Target, a glyoxalase/fosfomycin resistance/dioxygenase domain-containing protein: MSKPETVDEKQAAPMAPFHLAVPVHSMKEAKHFYGTILALQEGHGTTQYQIYNMWGHQLVIHDAGPTYRCLDLPVAHDEIPMPHFGVCLSVPEFQWLAKHLTTQRVTFHIKPHVRYEGTHGEQWKMFLKDPSGNNLEFKALRDATKLLAKYDV

Starting nanobody: QVQLQESGGGLVQPGGSLRLSCAASGSISDLYVMGWYRQAPGKQREQVATIVDEDLISYADSVKGRFTISRDNAKNTVYLQMNSLKPEDTAVYYCNALPGLRGGKPVDSWGQGTQVTVSS

The predicted pose of the binder on its target:
């Protein structure tokens, strides 16, 4: 008897893909980061840009020349780097990515950790930078149906 | 390809303990996320515990403090120690192995399941 797929996967309605383009200072270094370190599937690209499949969303890196660096504007109190982008993953997807990045010897800007443990808002979070200083956040809610929930924390 | 075989289920009294084992074979690695899920009659399958590393463990709220997931990479085996069992824990328990995210749609592997029944 074949195993059923998880009910959560079958119940999820498809969402329109998000699209984001970010500048990078070196296409070679950025392709190594997004394609090898993050293990994203490559789509169409030229010498000037590259499309990546970012968990079903479209990420495009664009060559912005060798002097480009992201301006880091941390939000006060929380030291959250701004701007940032990323994906809300399932917990197992987050767990895999965190371990994979650790084996790739990535230096995290904010290490993988749990916030709001023991509540409905429990989530994993981590932050890292690409070679141009663009900020990425990955997070995972224990209950994916709570993406837009309000928390008493 | 990964094959998973669960063992250790059975009938137990409330307050009792069981230890589930899941032996993995095939193209398994320590980068796979291993986990236990359960499904009671008439309910959706739910996560019980998932582990990739000792510092990367997740438990469902209903089992925290009572269940412990662990992993022996030398034996490619994941365990679920279940203590203080309650009738609400009665379910078929499934082992799961999730490989890395390639192309954004990983295909996980499932065991056949093992029945756990908590009853007087």
């Amino acid at each position: 008897m074949s195993k059923p797929e998880t009910v959560d996967e079958k119940q999820a309605a498809p969402m329109a893909p998000f699209h984001l383009a970010v500048p990078v200072h070196s296409m070679k270094e950025a392709k190594h980061f997004y394609g090898t370190i993050l293990a994203l599937q490559e789509g169409h690209g030229t010498t000037q840009y590259q499309i990546y499949n970012m968990w079903g969303h479209q990420l495009v890196i664009h060559d912005a020349g060798p002097t480009y660096r992201c301006l880091d504007l941390p939000v006060a109190h929380d030291e959250i780097p701004m701007p940032h982008f990323g994906v809300c993953l399932s917990v197992p997807e987050f767990q895999w990515l965190a371990k994979h990045l650790t084996t790739q010897r990535v230096t995290f800007h904010i290490k993988p950790h749990v916030r709001y443990e023991g509540t409905h808002g429990e989530q994993w979070k981590m932050f890292l930078k690409d070679p141009s200083g663009n900020n990425l956040e990955f997070k995972a809610l224990r209950d994916a149906t709570k993406l837009l929930a309000k928390y008493d924390v | 390809q990964v094959q998973l075989q669960e063992s250790g289920g059975g009938l137990v009294q409330p307050g009792g303990s069981l230890r589930l084992s899941c032996a993995a074979s095939g193209s398994i690695s320590d980068l796979y996320v291993m986990g236990w899920y359960r499904q009671a009659p008439g309910k959706q399958r739910e996560q019980v515990a998932t582990i990739v590393d000792e510092d990367l463990i997740s438990y469902a709220d209903s089992v925290k403090g009572r269940f412990t997931i662990s992993r022996d990479n030398a034996k490619n085996t994941v365990y679920l120690q279940m203590n203080s069992l309650k009738p609400e824990d009665t379910a078929v328990y499934y082992c799961n192995a999730l490989p890395g995210l390639r192309g954004g749609k990983p295909v996980d592997s499932w065991g056949q399941g093992t029945q756990v029944t908590v009853s007087s």

The site centred on a target helix bearing P92, Q95, W96 and K99, flanked by W124 on a strand and by W55, E117, E122 and R142 in loops. The nanobody met the helix with all three CDR loops, while its framework residues D61 and K64 formed salt bridges nearby. Numbering runs sequentially along each chain rather than by an antibody scheme.

All structures and outcomes here were computed, and none was tested experimentally. Each mutant was built on and compared with the reference, the best design up to that point, initially the starting nanobody.

## Mutant 1: G100→T

G100→T was predicted to be strongly deleterious. This CDR3 glycine only grazed target W96, and with threonine no reliable complex was modelled. Glycine takes little room and permits unusual backbone angles, either of which may have mattered.

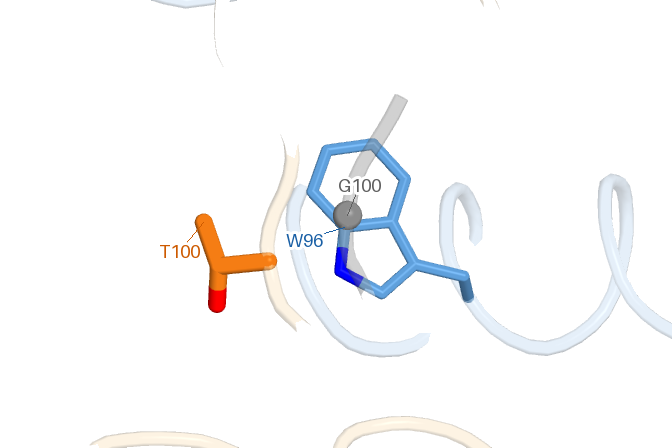
G100→T laid onto the reference pose near target W96, with the old side chain gray, the new one orange and target residues blue. Throughout, dashed lines are the polar contacts of just the one model drawn; a bond that most other predictions lack is treated as absent in the text.

## Mutant 2: V33→M

V33→M scored far below the reference. In CDR1, valine had nestled against P92, Q95 and W96 of the target helix. The mutant had no dependable pose, perhaps because the longer methionine overfilled that space.

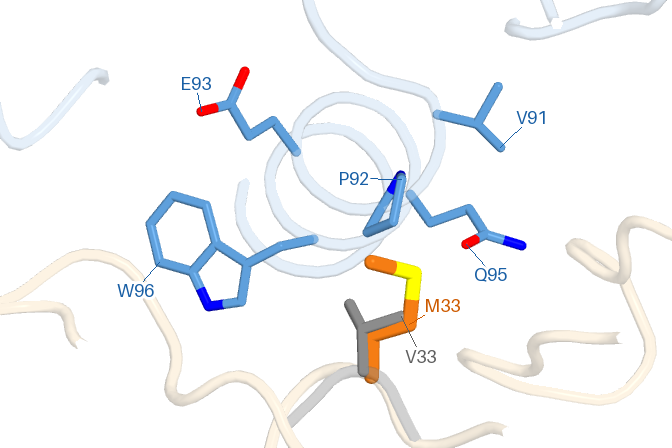
V33→M laid onto the reference pose, beside target P92, Q95 and W96.

## Mutant 3: L56→R

L56→R was predicted to be severely damaging. The CDR2 leucine had lain against target A98, K99 and W124 and made a backbone hydrogen bond to Q95. Arginine left the placement uncertain; its charge plausibly suited neither that largely nonpolar patch nor the nearby lysine.

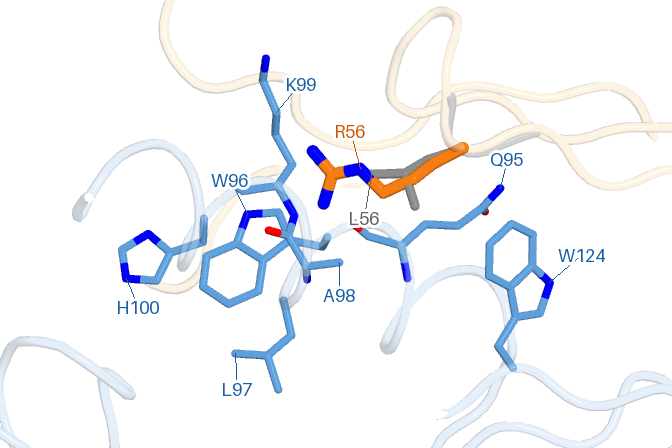
L56→R laid onto the reference pose, among target Q95, A98, K99 and W124.

## Mutant 4: G100→F

G100→F scored well below the reference. An aromatic ring could in principle stack on target W96, which the CDR3 glycine merely brushed, but no credible arrangement emerged.

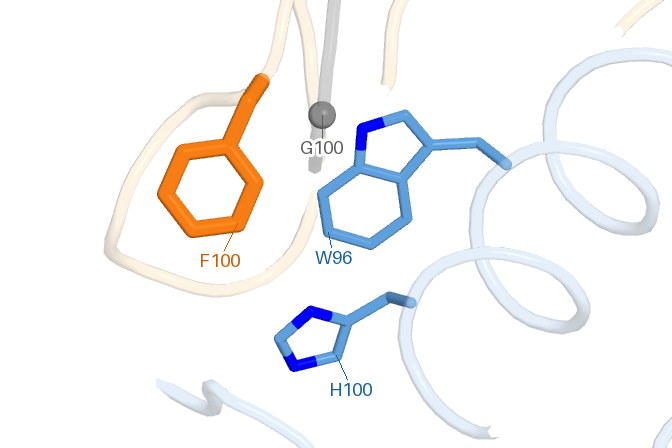
G100→F near target W96 and H100.

## Mutant 5: G100→Y

The prediction for G100→Y was highly deleterious. Tyrosine offered a hydroxyl as well as a ring near target W96, yet the complex again could not be placed reliably. Polarity apparently did not compensate for bulk here.

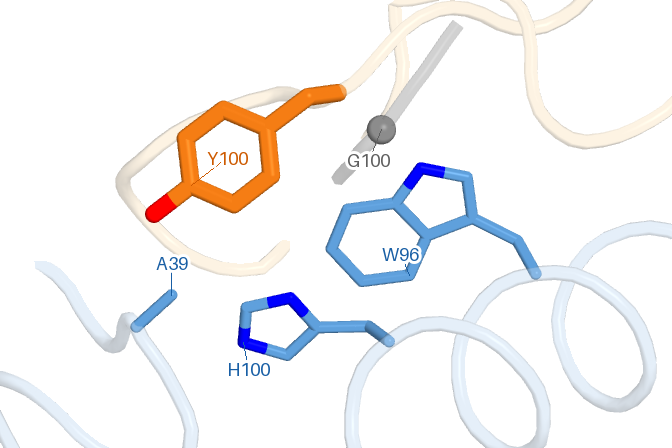
G100→Y near target A39, W96 and H100.

## Mutant 6: V33→I/I51→L/G103→S

V33→I/I51→L/G103→S fell far below the reference, with no trustworthy pose. Binder V33 had sat against the target helix, whereas I51 in CDR2 only skimmed target Q95, and G103 in CDR3 target Q41 and N53. Each change was modest, and their effects could not be separated.

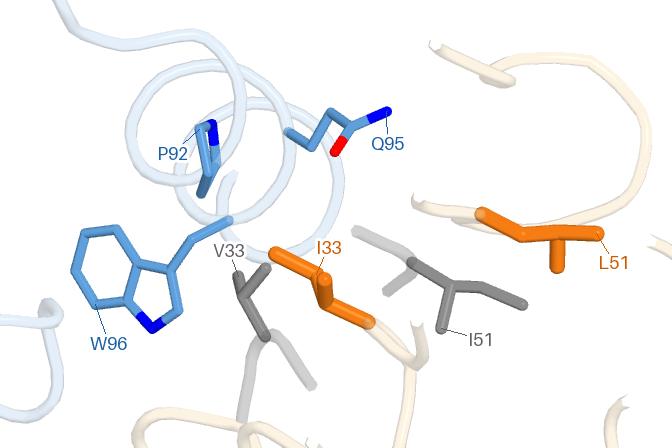
V33→I/I51→L beside target P92, Q95 and W96.

## Mutant 7: D53→W/L56→W/L101→N

D53→W/L56→W/L101→N was predicted to be very damaging. In CDR2, it removed the aspartate paired with target K99 and enlarged the leucine lying on target A98 and W124. In CDR3, it made the residue touching target W55 polar. Any of these could have caused the loss of a defined pose.

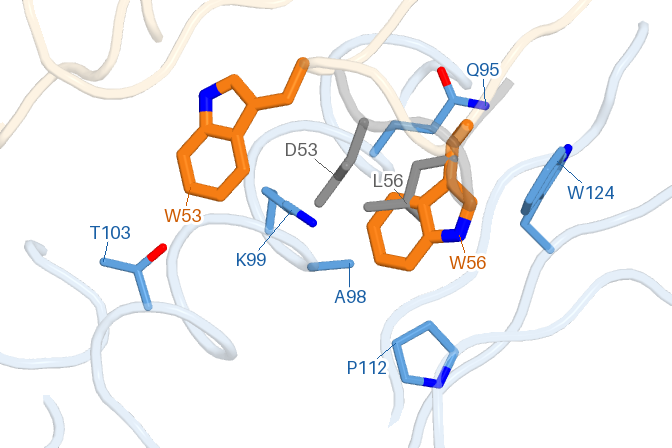
D53→W/L56→W near target A98, K99 and W124.

## Mutant 8: G100→S

G100→S scored below the reference, though less drastically than the other mutations at this position. Serine kept a pose, resting against target W96 and hydrogen bonding to it, so the contacts did not explain the decline. The series suggested that CDR3 needed glycine's small size or backbone freedom more than added contact.

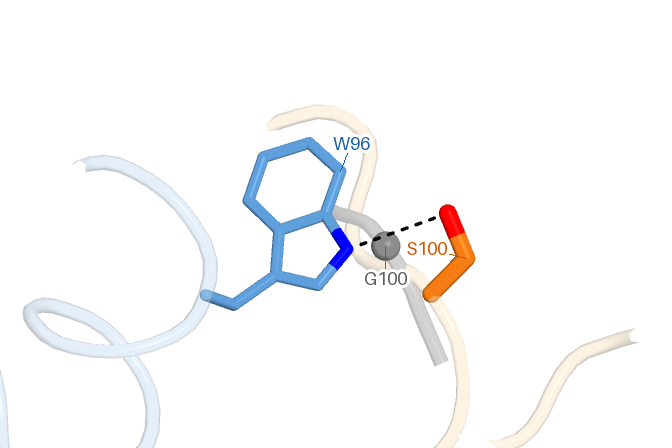
G100→S beside target W96.

## Mutant 9: S58→D

S58→D was predicted to be beneficial and became the reference. The CDR2 serine had scarcely reached target V91, Q95 and W124. Aspartate lay against V91, hydrogen bonded to W124 and formed a salt bridge with target R142. A short carboxylate probably suited this spot because both the indole NH and the arginine could donate to it.

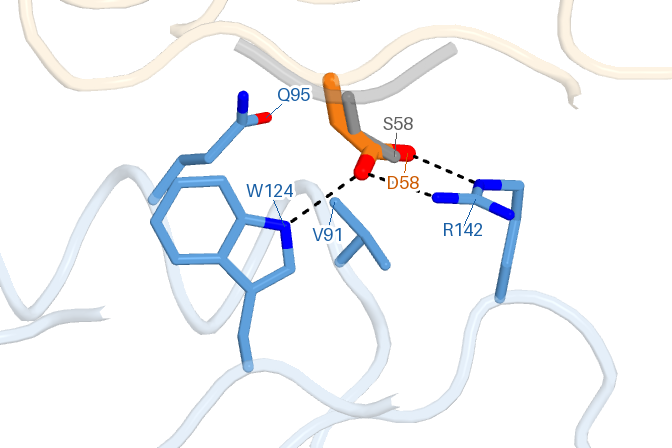
S58→D among target V91, Q95, W124 and R142.

## Mutant 10: T50→V

T50→V scored far below the new reference and gave no convincing complex. The CDR2 threonine had hydrogen bonded to target Q95 through both backbone and side chain. Valine has nearly the same shape but no hydroxyl, which pointed to the side-chain bond as an anchor.

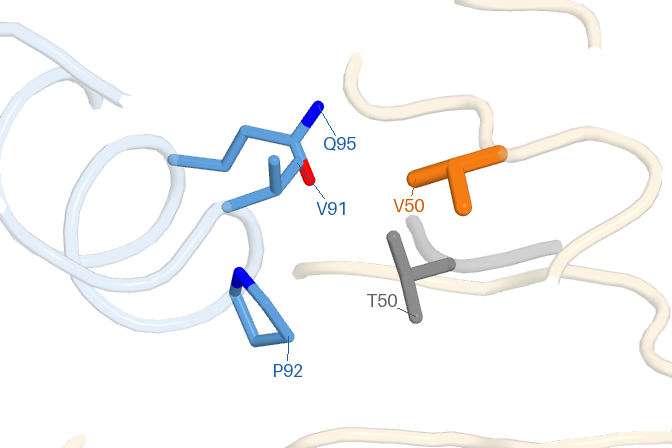
T50→V laid onto the reference pose, near target V91, P92 and Q95.

## Mutant 11: R102→S

R102→S was predicted to be advantageous and was carried forward with S58→D. Neither residue at this CDR3 position touched the target consistently, but the pose shifted. Binder Y32 settled against target W96, K99 and H100, while binder L31 and D53 lost their packing on K99, and V33 its packing on target P92. The benefit seemed indirect, and the local contacts did not reveal its cause.

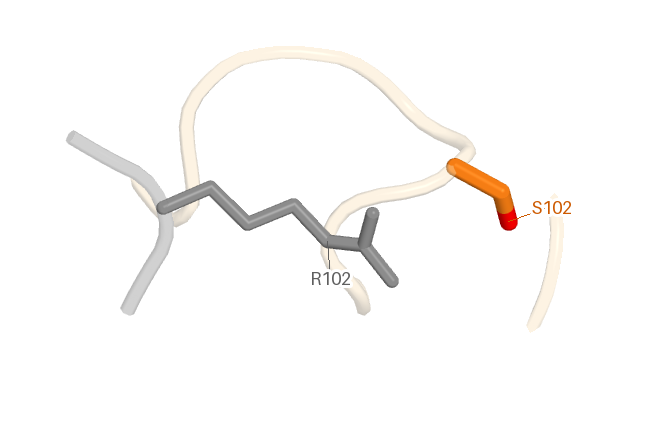
R102→S with the old binder laid onto the new pose and no target residue close enough to draw.

## Mutant 12: L101→W

L101→W was predicted to be neutral, and the reference stayed. In the shifted pose, this CDR3 leucine lay on target W96 and H100. Tryptophan kept both and reached target A39, while binder L98 gained contact with W96. There appeared to be room for a large ring, but no net reward.

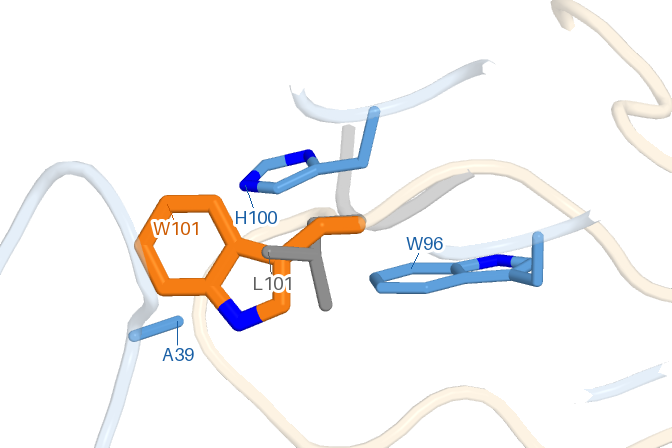
L101→W beside target A39, W96 and H100.

## Mutant 13: I57→W

I57→W scored below the reference. Both side chains at this CDR2 position made only glancing contact with target Q95 and W124. Binder L56 gained packing on Q95 and binder L98 on target W96, but binder T50 and L56 lost their backbone hydrogen bonds to Q95. The bulky ring may have nudged CDR2 out of alignment.

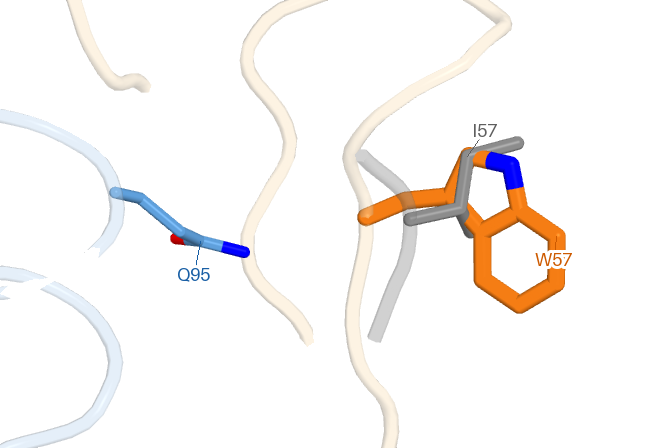
I57→W near target Q95.

## Mutant 14: Y32→R/P106→W/D108→I

Y32→R/P106→W/D108→I was predicted to be strongly deleterious, leaving the pose unresolved. In CDR1, Y32 had covered target W96, K99 and H100 and hydrogen bonded to target T103. In CDR3, P106 had touched W96, while D108 had no lasting contact. A positive charge near K99 or a reshaped CDR3 could have been responsible, but no mutation was isolated.

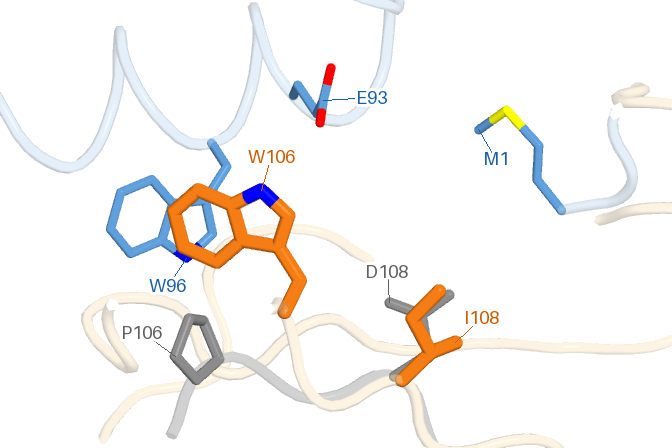
P106→W/D108→I laid onto the reference pose, near target M1, E93 and W96.

## Mutant 15: D58→W/P99→V/G100→Y

D58→W/P99→V/G100→Y scored far below the reference and yielded no reliable placement. It removed the carboxylate that engaged target W124 and R142, and replaced a CDR3 proline whose backbone bonded to target W96. It also repeated G100→Y, damaging by itself in the starting design, so the cost of the other two remained unknown.

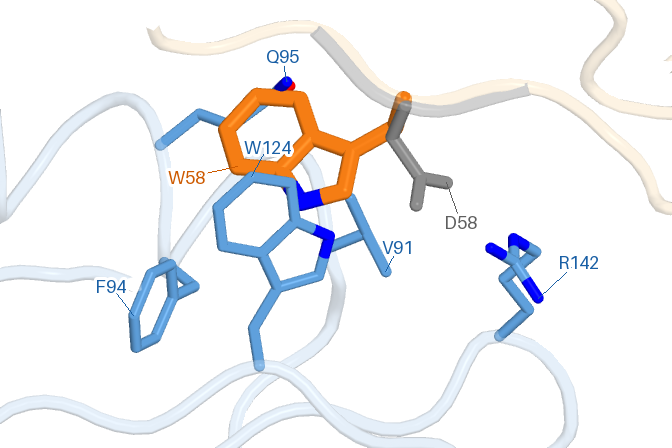
D58→W laid onto the reference pose, among target V91, W124 and R142.

## Mutant 16: V33→I

On its own, V33→I was predicted to be severely damaging. The CDR1 valine lay against target Q95 and W96, and one extra carbon left no dependable pose. Together with the methionine result, this implied a tight size limit, which may also have affected mutant 6.

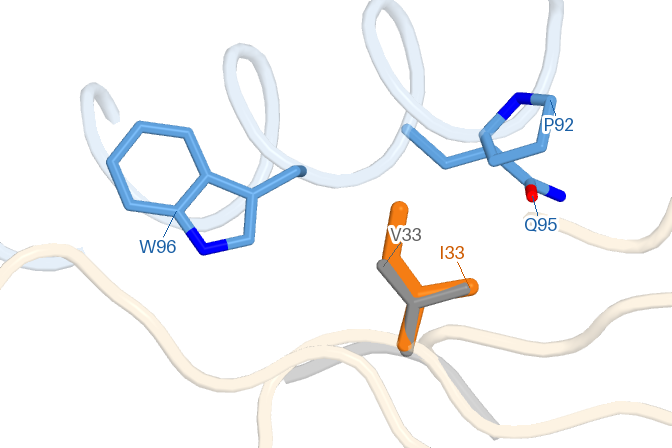
V33→I laid onto the reference pose, beside target P92, Q95 and W96.

## Mutant 17: P99→L/L101→S/G103→T

P99→L/L101→S/G103→T scored above the reference and replaced it. Within CDR3, L99 lost the proline's backbone bond to target W96 and only brushed that residue. S101 traded packing on target W96 and H100 for a backbone hydrogen bond to target W55. Binder T103 lightly touched target Q41, N53, W55 and G56, where glycine had made no steady contact.

The pose shifted again. Binder Y32 gave up its packing on the helix, L31 settled on target K99 and H100, and V33 regained target P92. A rearranged CDR3 may have fitted better around W55, but no single mutation could be credited.

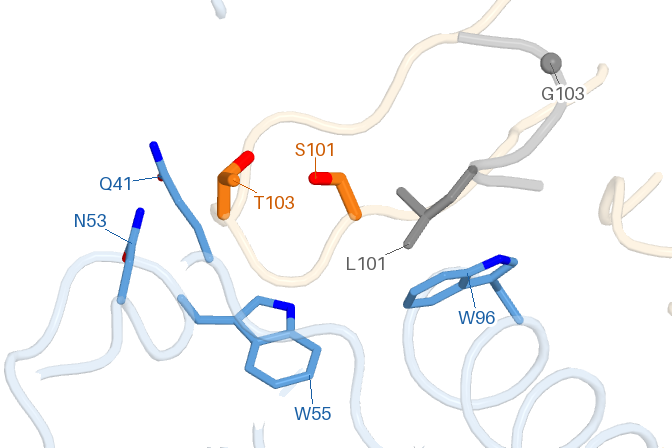
L101→S/G103→T with the old binder laid onto the new pose, near target Q41, N53, W55 and W96.

## The best design

The best design carried S58→D/P99→L/L101→S/R102→S/G103→T and scored far above the start, with a confidently predicted interface. Binder S102, without steady contacts when introduced, now lay against target L40 and W55 and hydrogen bonded to the backbones of target A39 and W55.

Final nanobody: QVQLQESGGGLVQPGGSLRLSCAASGSISDLYVMGWYRQAPGKQREQVATIVDEDLIDYADSVKGRFTISRDNAKNTVYLQMNSLKPEDTAVYYCNALLGSSTGKPVDSWGQGTQVTVSS

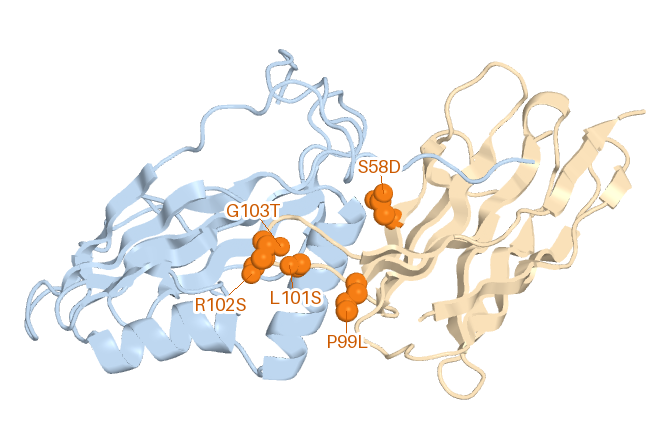
The whole final complex, with the target pale blue, the binder pale orange and side chains that differ from the start as orange spheres.

## What the predictions favored

The predictions favored a close fit to the target helix. That meant a compact valine at binder position 33 against P92, Q95 and W96, a threonine hydroxyl at 50 for Q95, and a nonpolar leucine at 56 against A98 and W124. Aspartate at binder 58 served target W124 and R142. The best design also retained salt bridges from binder D53 to target K99, D61 to R142, and K64 to E117 and E122, though none was tested alone.

In CDR3, the predictions favored glycine at 100 and serine over arginine at 102. The accompanying L99, S101 and T103 were supported only as a set, with the loop hydrogen bonding to target W55. The changes to avoid were any side chain at binder 100, anything larger than valine at 33, loss of the hydroxyl at 50, arginine at 56 and tryptophan at 57. Added bulk alone never improved a prediction, while a well-placed polar group did.